# Building a nanobody interface around a helical tryptophan

A tryptophan on a helix dominates this binding site, offering a broad, flat aromatic surface to whatever lies against it. It belongs to the zinc resistance-associated protein of Pseudomonadota, a bacterial protein linked to zinc tolerance. The binder is a nanobody, a single antibody domain that recognizes its target mainly through three loops, CDR1 to CDR3. Structures and outcomes alike were computed by a structure prediction model, not measured in a laboratory.

Target: MMGQYGGGMPWMGAGMGPGMAGSYTMMPWAPPGLTSEQVQKIGQLQTESAARNRGLMQQAWEVQARLNGLYTADKRDWNEIRTASRTLFDLQRQQMDAMIDMQQKIDGLLTDSQRQEISRAWRGYGWMGAN

Starting nanobody: DVQLVESGGGSVQAGGSLRLSCAASGRLSSFKILAWFRQAPGKEREFVVAIIQSDGDTSYADSVKGRFTISVDNAKDTVYLQMNSLKPEDTAVYYCAASSEAWPTINTKIYWGLGTQVTVSS

Predicted structure:
Amino acid sequence: MMGQYGGGMPWMGAGMGPGMAGSYTMMPWAPPGLTSEQVQKIGQLQTESAARNRGLMQQAWEVQARLNGLYTADKRDWNEIRTASRTLFDLQRQQMDAMIDMQQKIDGLLTDSQRQEISRAWRGYGWMGAN
Amino acid sequence: DVQLVESGGGSVQAGGSLRLSCAASGRLSSFKILAWFRQAPGKEREFVVAIIQSDGDTSYADSVKGRFTISVDNAKDTVYLQMNSLKPEDTAVYYCAASSEAWPTINTKIYWGLGTQVTVSS
């Protein structure tokens, strides 16, 4: 489903604080007990993920422009419309995979105690995405 | 609905510069992404540049990096494309585009401008 780009752990899909935030929004809370090294590595992963997402987004916009041209042509090429539509969905899948890949790498930088603190905060963060 | 109207196109010699404008009839700040595309005769419409309004992050096609610059004036509801060091292969109709969603889907409404012709002669 479109619009679920930040599903799962929202703090992993957004900026994590100074030096890590780049172009992402700051989370309403930061996980406690992150070391300076963890903060730096998380920021690097977020920067890499942002670059990958920009590339995927550029491709998605090019496919959408192609679909616009295919639909507005005097003779519609339905095979090409189907192919371009499938490409657009695959790019959305790749974007979701990129987000999950980043989340997995960040999770691998944490201690078991930190992971449990994040899980508890997630459950206590209230209505994540409610309203 | 918001309408987008481009202006500033014209003919220039290779190496020259042009500045395109795209005026919106509504609030440009309501869009998450603003972009420029171009379409040369006999070719598909291709991506030139986009800007994500929330953080100002930009993405340029490799063929225009370092030569083209997108900018936004939300007070005037206008998007600009500064084109420097123009080449004959930059000849195309240029379109501005806007979307309230950063990721287009098959159902995403994309607002397209009418286009403005840019011609670069050798």

Residues are numbered sequentially along each chain. The tryptophan is the target's Trp61. In the starting model, the binder's Ile33, Phe37, Ser99, Pro104 and Ile110 all lay against it. Nearby, the binder's Trp103 reached the target's Leu56, Met57 and Leu91, and its Asp57 formed a salt bridge with the target's Arg54. Each candidate below was compared with the template, the best design so far.

## Glutamate in place of Thr105

This candidate changed one residue in CDR3. Taken alone, the glutamate variant was predicted to bind the target about as tightly as the template, which stayed unchanged. Thr105 had only grazed the target's Gln64, Leu88 and Gln92. Glu105 hydrogen-bonded to Gln64, but through its backbone, so the new acidic group had no clear role of its own.

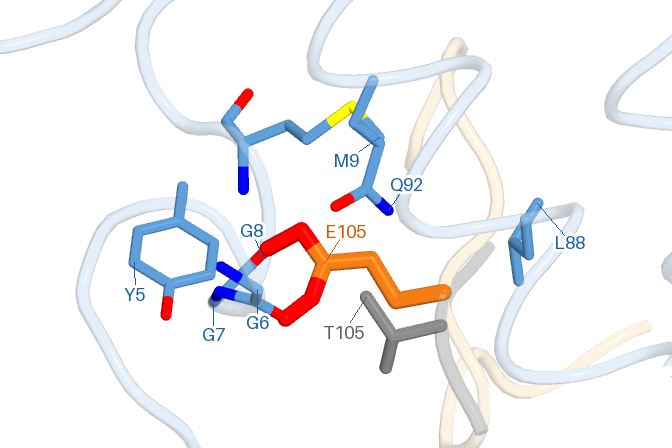
Glutamate in place of Thr105, with the old side chain in gray, the new one in orange and target residues, including Leu88 and Gln92, in blue. Dashes in these pictures mark polar contacts in a single prediction; only those that persist from model to model count as bonds in the text.

## Isoleucine in place of Pro104 and methionine in place of Ile106

Both edits fell in CDR3. With the two in place, the complex was expected to form less readily, and the template was kept. Pro104 had rested on the target's Ala60, Trp61 and Gln64, and Ile106 on its Phe89. The model did not settle on a reliable placement for either new side chain, so the contacts cannot explain the result.

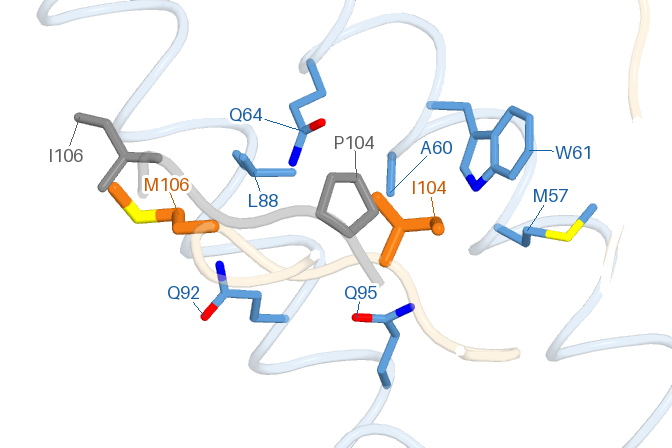
Isoleucine in place of Pro104 and methionine in place of Ile106, near the target's Ala60, Trp61, Gln64 and Leu88.

## Valine in place of Pro104 and of Thr108

This candidate put valine at two CDR3 positions. The pair probably impairs binding, according to the model, and was not carried forward. Pro104 had its contacts with Ala60, Trp61 and Gln64, while Thr108 had only brushed Gln64. Again the new side chains had no dependable modelled position, which leaves the cause open.

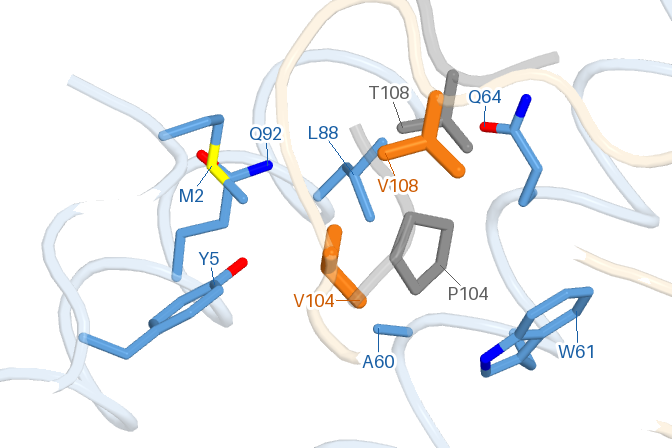
Valine in place of Pro104 and of Thr108, laid onto the earlier design's pose, near the target's Ala60, Trp61 and Gln64.

## Methionine in place of Ile33

Residue 33 sits in CDR1. Taken alone, the methionine variant was predicted to bind the target more tightly than the template, and it became the new one. Ile33 had touched the target's Met57 and Trp61; Met33 kept only Trp61. A shorter list of contacts does not account for a gain, though methionine's long, flexible, nonpolar chain is at least compatible with an aromatic neighbor.

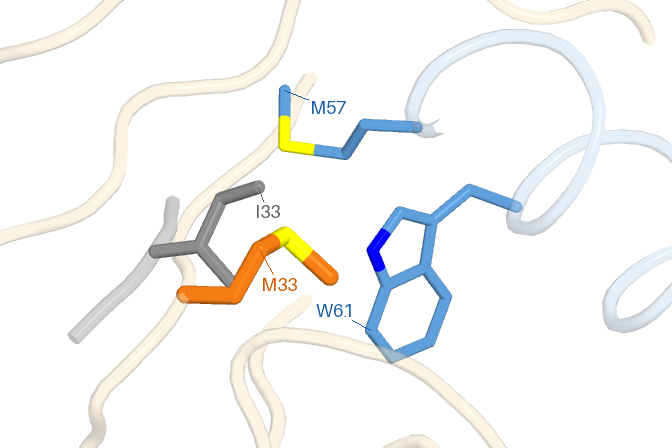
Methionine in place of Ile33, beside the target's Met57 and Trp61.

## Tyrosine in place of Ala50

This edit exchanged a very small CDR2 side chain for a large aromatic one. With tyrosine here, the complex was expected to form more readily, and the edit was carried forward. Ala50 had no steady contact with the target, whereas Tyr50 lay against Met57 and Gln58. The likely reason is size: the ring covered target surface that alanine could not reach.

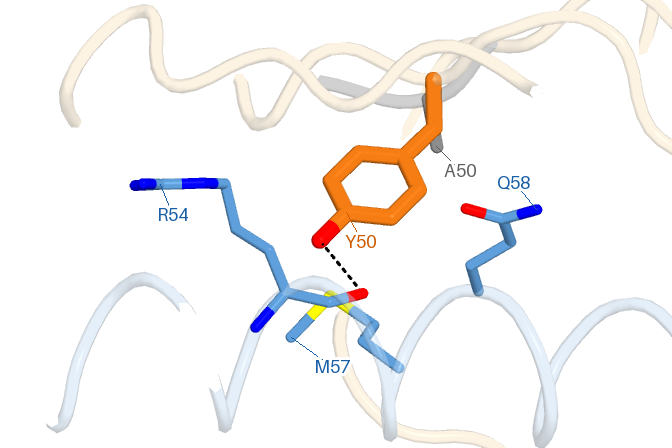
Tyrosine in place of Ala50, with the target's Arg54, Met57 and Gln58.

## Asparagine in place of Pro104 and leucine in place of Asn107

Two neighboring parts of CDR3 changed here. The pair probably makes no difference to binding, by the model's estimate, and the template stood. Asn104 still met Trp61 and Gln64 but lost Ala60 and a backbone hydrogen bond to Gln92. Residue 107 had no steady contact before or after. Elsewhere, some contacts appeared as others vanished: Met33 gained Met57, for example, while Tyr50 lost Gln58. Such an exchange may explain the even result.

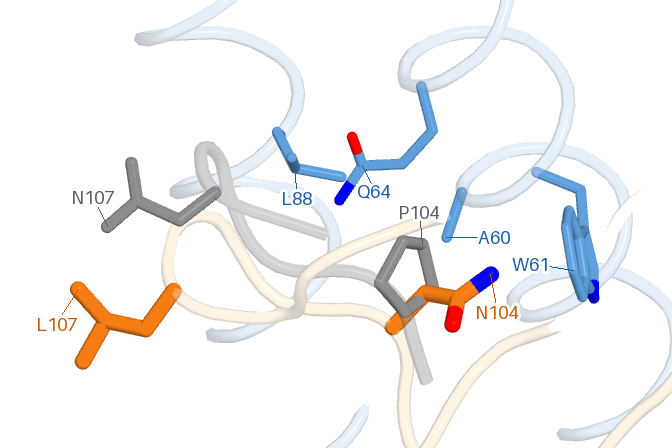
Asparagine in place of Pro104 and leucine in place of Asn107, near the target's Ala60, Trp61, Gln64 and Leu88.

## Proline in place of Glu101 and phenylalanine in place of Ile106

Both edits were in CDR3. Together, they were predicted to make the nanobody bind less tightly than the template, which was retained. Residue 101 grazed Trp61 in either form. Ile106 had loosely touched several target residues, among them Leu67, Tyr71 and Leu88; Phe106 instead lay firmly on Phe89. The binder's Trp112 also lost a hydrogen bond to the target's Asn68, a possible cost, though the two edits cannot be separated.

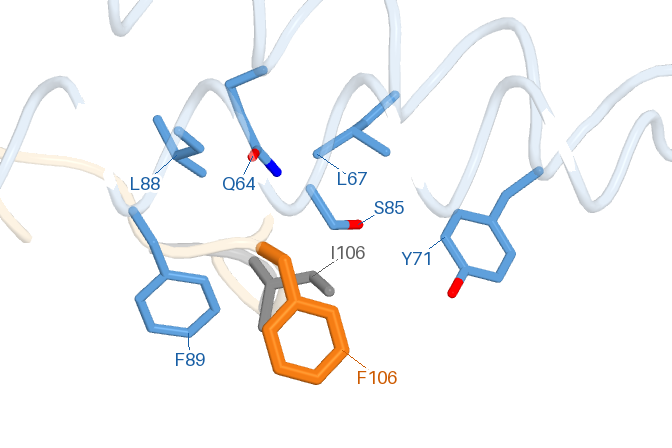
Phenylalanine in place of Ile106, near the target's Leu67, Tyr71, Leu88 and Phe89.

## Phenylalanine in place of Thr105

This candidate returned to CDR3 position 105, now with an aromatic side chain. With phenylalanine there, the complex was expected to form about as readily, so the template did not change. Both Thr105 and Phe105 hydrogen-bonded to the target's Gln64 through the backbone. The ring itself gained no steady contact, which may be why its added size brought no benefit.

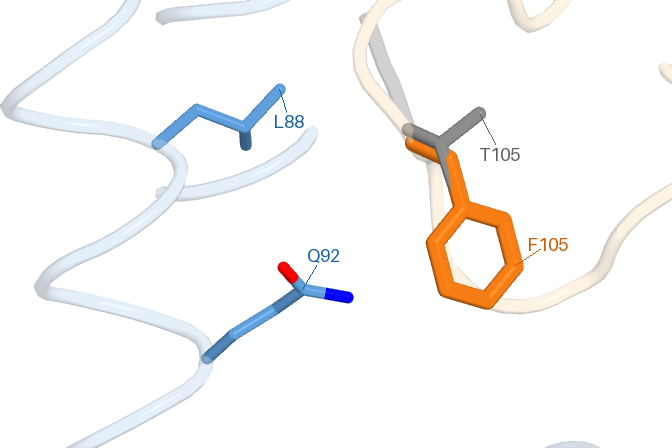
Phenylalanine in place of Thr105, near the target's Leu88 and Gln92.

## Alanine in place of Met33 and valine in place of Ile106

One edit shortened a CDR1 side chain, the other a CDR3 side chain. The pair probably improves binding, the model suggested, and both edits entered the template. Ala33 only skimmed Trp61, but the binder's Ala35, Phe47 and Tyr50 now lay against that tryptophan. Val106 met Leu88 and Phe89. Smaller side chains may have let neighbors settle closer, although contacts with Met57, Gln58 and Arg54 were lost, and neither edit can be credited separately.

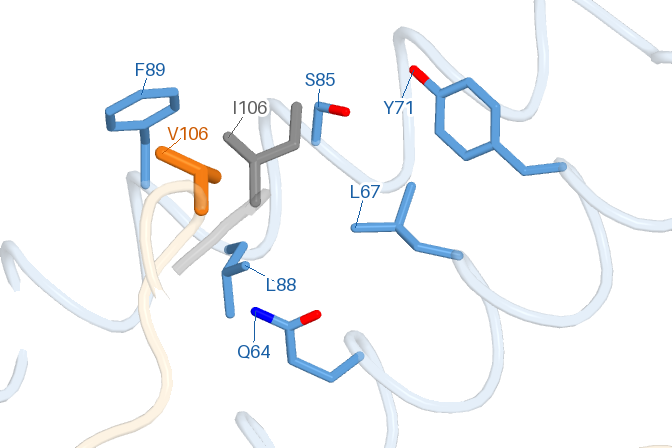
Valine in place of Ile106, near the target's Leu67, Tyr71, Leu88 and Phe89.

## Arginine in place of Pro104 and serine in place of Thr105

Adjacent CDR3 residues changed together. The double variant was predicted to bind the target less tightly than the template, which was kept. Arg104 touched the same Ala60, Trp61 and Gln64 as Pro104 had, and Ser105 preserved the backbone hydrogen bond to Gln64. The contacts therefore do not explain the loss.

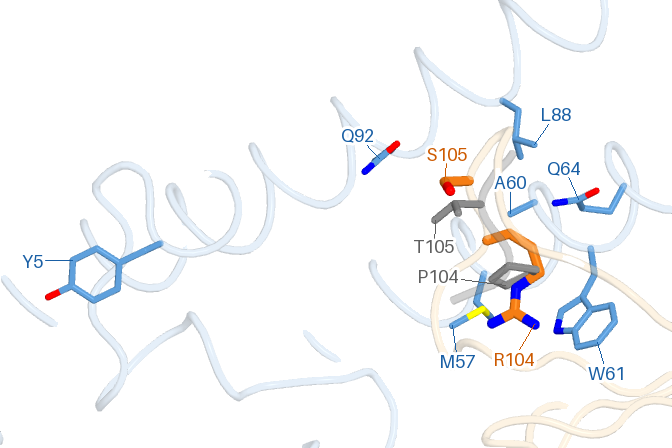
Arginine in place of Pro104 and serine in place of Thr105, near the target's Ala60, Trp61, Gln64 and Gln92.

## Threonine in place of Ser99

This edit added a single methyl group in CDR3. With threonine here, the complex was expected to form less readily, and the edit was dropped. Both Ser99 and Thr99 lay on Trp61. Around them, however, the binder's Ala97 lost its contact with Trp61 and Trp112 lost Asn68, while other contacts were gained. The extra bulk may have disturbed a close fit.

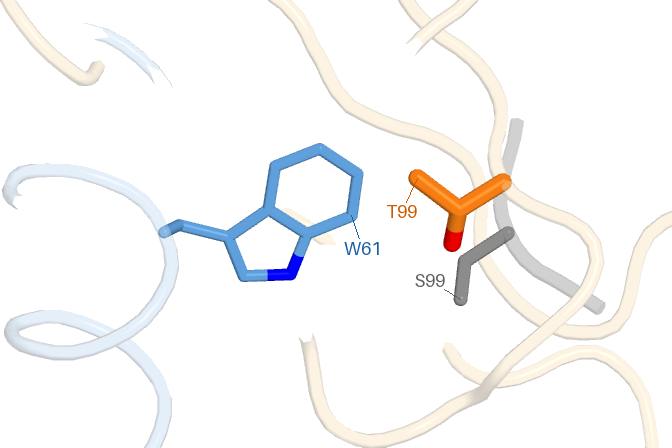
Threonine in place of Ser99, beside the target's Trp61.

## Tryptophan in place of Asp57 and tyrosine in place of Thr108

One edit was in CDR2, the other in CDR3. The pair probably impairs binding badly, by the model's reckoning, and the template remained. Asp57 had formed a salt bridge with the target's Arg54. Trp57 still lay against that arginine but, having no charge, could not replace the salt bridge. That loss is a plausible contributor. Tyr108 made no steady contact, and its share is unknown.

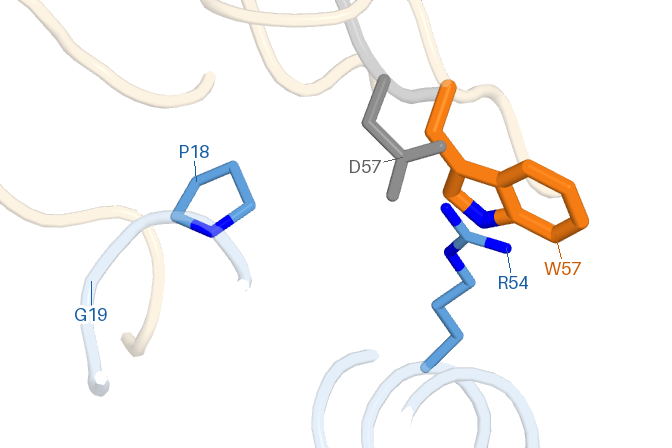
Tryptophan in place of Asp57, near the target's Pro18, Gly19 and Arg54.

## Phenylalanine in place of Thr105 and aspartate in place of Val106

This candidate revisited phenylalanine at 105, now beside a new neighbor. The double variant was predicted to bind the target more tightly than the template, and it became the new one. Phe105 now lay against Ala60, Leu88, Leu91, Gln92 and Gln95, a largely nonpolar setting that suits an aromatic ring. Asp106 gave up Val106's contacts with Leu88 and Phe89 and merely grazed Gln64. Phenylalanine had shown no advantage beside Ile106, so the gain belongs to the pair in this context.

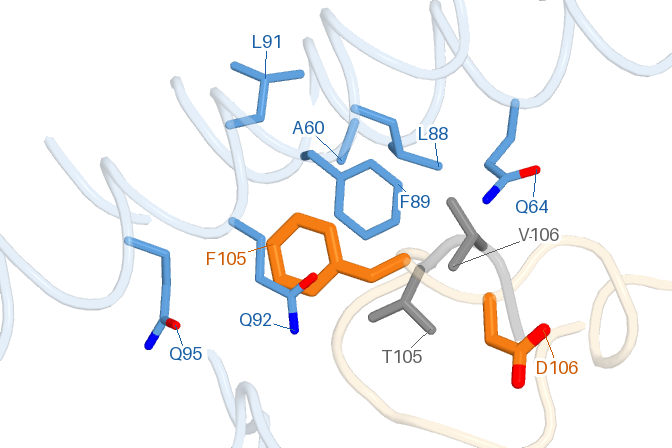
Phenylalanine in place of Thr105 and aspartate in place of Val106, near the target's Ala60, Leu88, Leu91, Gln92 and Gln95.

## Alanine in place of Tyr50 and threonine in place of Phe105

Two aromatic side chains were removed at once, from CDR2 and CDR3. With both gone, the complex was expected to form less readily, so the template was kept. Tyr50 had touched Arg54, Met57 and Trp61; Ala50 kept only Trp61. Of Phe105's five contacts, Thr105 retained only Gln92. Lost aromatic surface is the likely reason, but the two losses cannot be weighed separately.

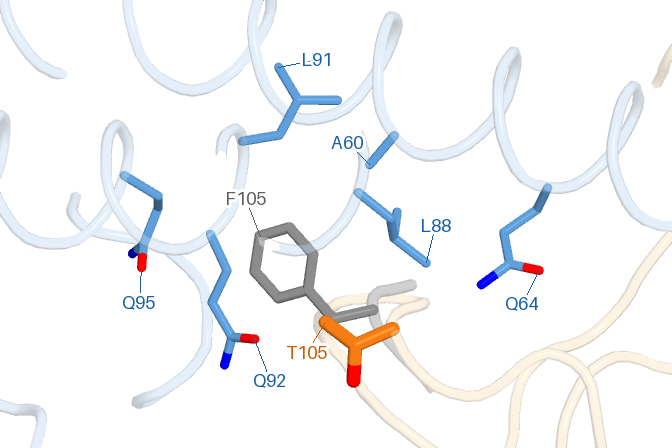
Threonine in place of Phe105, near the target's Ala60, Leu88, Leu91, Gln92 and Gln95.

## Glutamate in place of Pro104

This single CDR3 edit introduced a negative charge. It probably impairs binding severely, the model indicated, and was not carried forward. Pro104 had lain against Met57, Ala60 and Trp61, with a backbone hydrogen bond to Gln64. Glu104 kept only that bond. A charged side chain is poorly suited to such nonpolar neighbors, which may explain the drop.

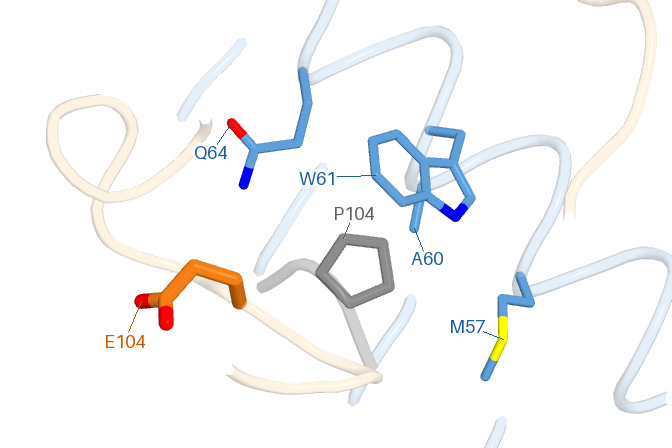
Glutamate in place of Pro104, near the target's Met57, Ala60, Trp61 and Gln64.

## Phenylalanine in place of Trp103

Here one CDR3 aromatic replaced another. Taken alone, the phenylalanine variant was predicted to bind the target about as tightly as the template, which stayed in place. Trp103 had touched Asn53, Leu56, Met57 and Gln95. Phe103 gave up Asn53 but reached Ala60, Leu91 and Gln92, while neighboring Phe105 lost Ala60 and Leu91. The smaller ring apparently took over contacts its neighbor had made, leaving little net change.

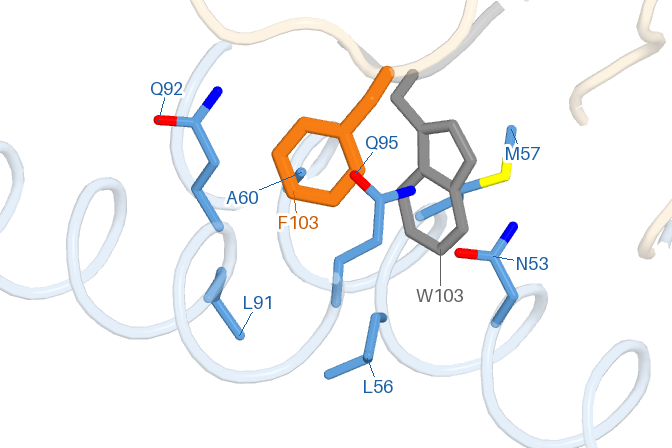
Phenylalanine in place of Trp103, near the target's Asn53, Leu56, Met57, Ala60 and Leu91.

## Valine in place of Thr58 and glutamate in place of Pro104

This candidate joined a CDR2 edit to the glutamate already seen at 104. With both, the complex was expected to form far less readily, and the template held. Residue 58 only skimmed Arg54 in either form. Glu104 again lost Met57, Ala60 and Trp61 and kept its backbone bond to Gln64, consistent with the same mismatch between charge and nonpolar surface.

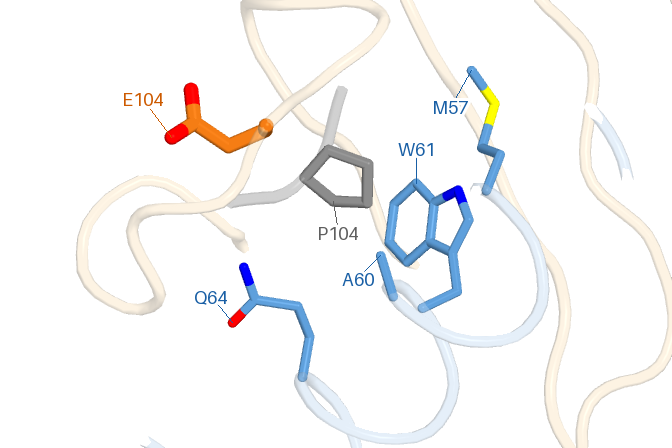
Glutamate in place of Pro104, in the variant that also has valine in place of Thr58, near the target's Met57, Ala60, Trp61 and Gln64.

## Alanine in place of Tyr50 and serine in place of Asp57

Both edits shortened CDR2 side chains. The pair probably impairs binding, by prediction, and the template was left as it was. Ala50 only grazed Trp61, losing Arg54 and Met57. Ser57 had no steady contact, and the salt bridge to Arg54 disappeared. Loss of aromatic surface and of charge pairing could both have contributed.

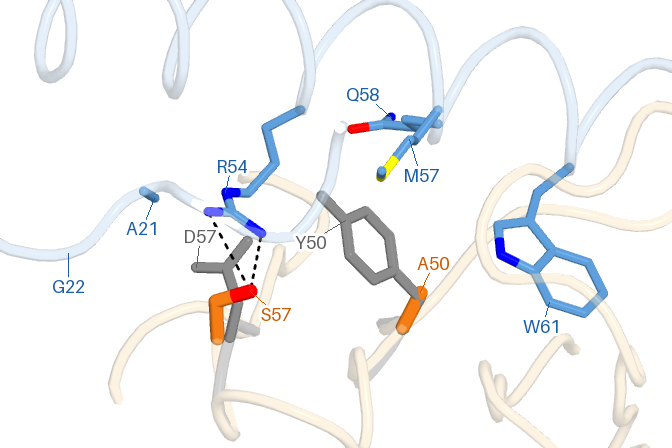
Alanine in place of Tyr50 and serine in place of Asp57, near the target's Arg54, Met57, Gln58 and Trp61.

## The final design

The last template was the overall best, predicted to be far better than the starting nanobody. It carried alanine in place of Ile33, tyrosine in place of Ala50, phenylalanine in place of Thr105 and aspartate in place of Ile106. The model was only moderately confident in its interface.

Final nanobody: DVQLVESGGGSVQAGGSLRLSCAASGRLSSFKALAWFRQAPGKEREFVVYIIQSDGDTSYADSVKGRFTISVDNAKDTVYLQMNSLKPEDTAVYYCAASSEAWPFDNTKIYWGLGTQVTVSS

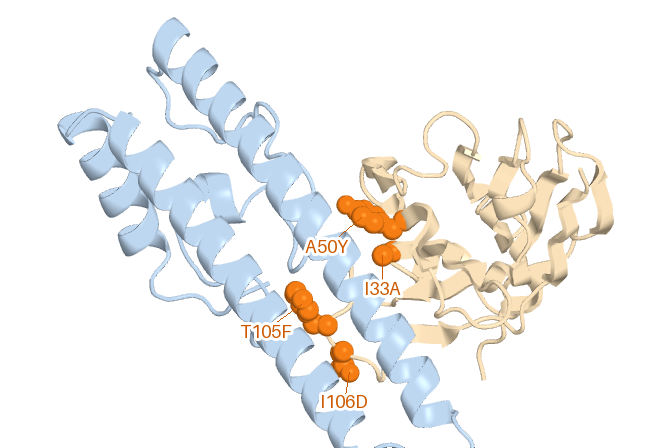
The whole final complex, with the target in pale blue, the binder in pale orange and the side chains that differ from the start as orange spheres.

## What this target wants from a binder

The predictions favor a mostly nonpolar, aromatic surface around the target's Trp61, with one well-placed charge at its edge. In CDR3, position 104 favors proline. Glutamate was strongly disfavored even as a single edit; isoleucine, valine and arginine also fared worse, though always with a second edit. Asparagine, paired with Leu107, was merely neutral.

Position 103 needs a large aromatic side chain, and tryptophan and phenylalanine appeared interchangeable. Position 105 can use phenylalanine against Ala60, Leu88 and Leu91, but its benefit appeared only together with Asp106. Position 99 favors small serine over threonine.

In CDR2, tyrosine at position 50 helped as a single edit, and both variants that removed it fared worse, each alongside another change. Aspartate at 57 can pair with the target's Arg54; both variants lacking it were also disfavored, again in combination. In CDR1, methionine at 33 improved on isoleucine, and alanine later did well alongside Val106, so bulk there seems unnecessary.

The main things to avoid are a negative charge at 104, added bulk at 99, and giving up the aromatic contacts of Tyr50 and Phe105 together. All of this describes what the model prefers; whether any of these nanobodies binds remains to be tested.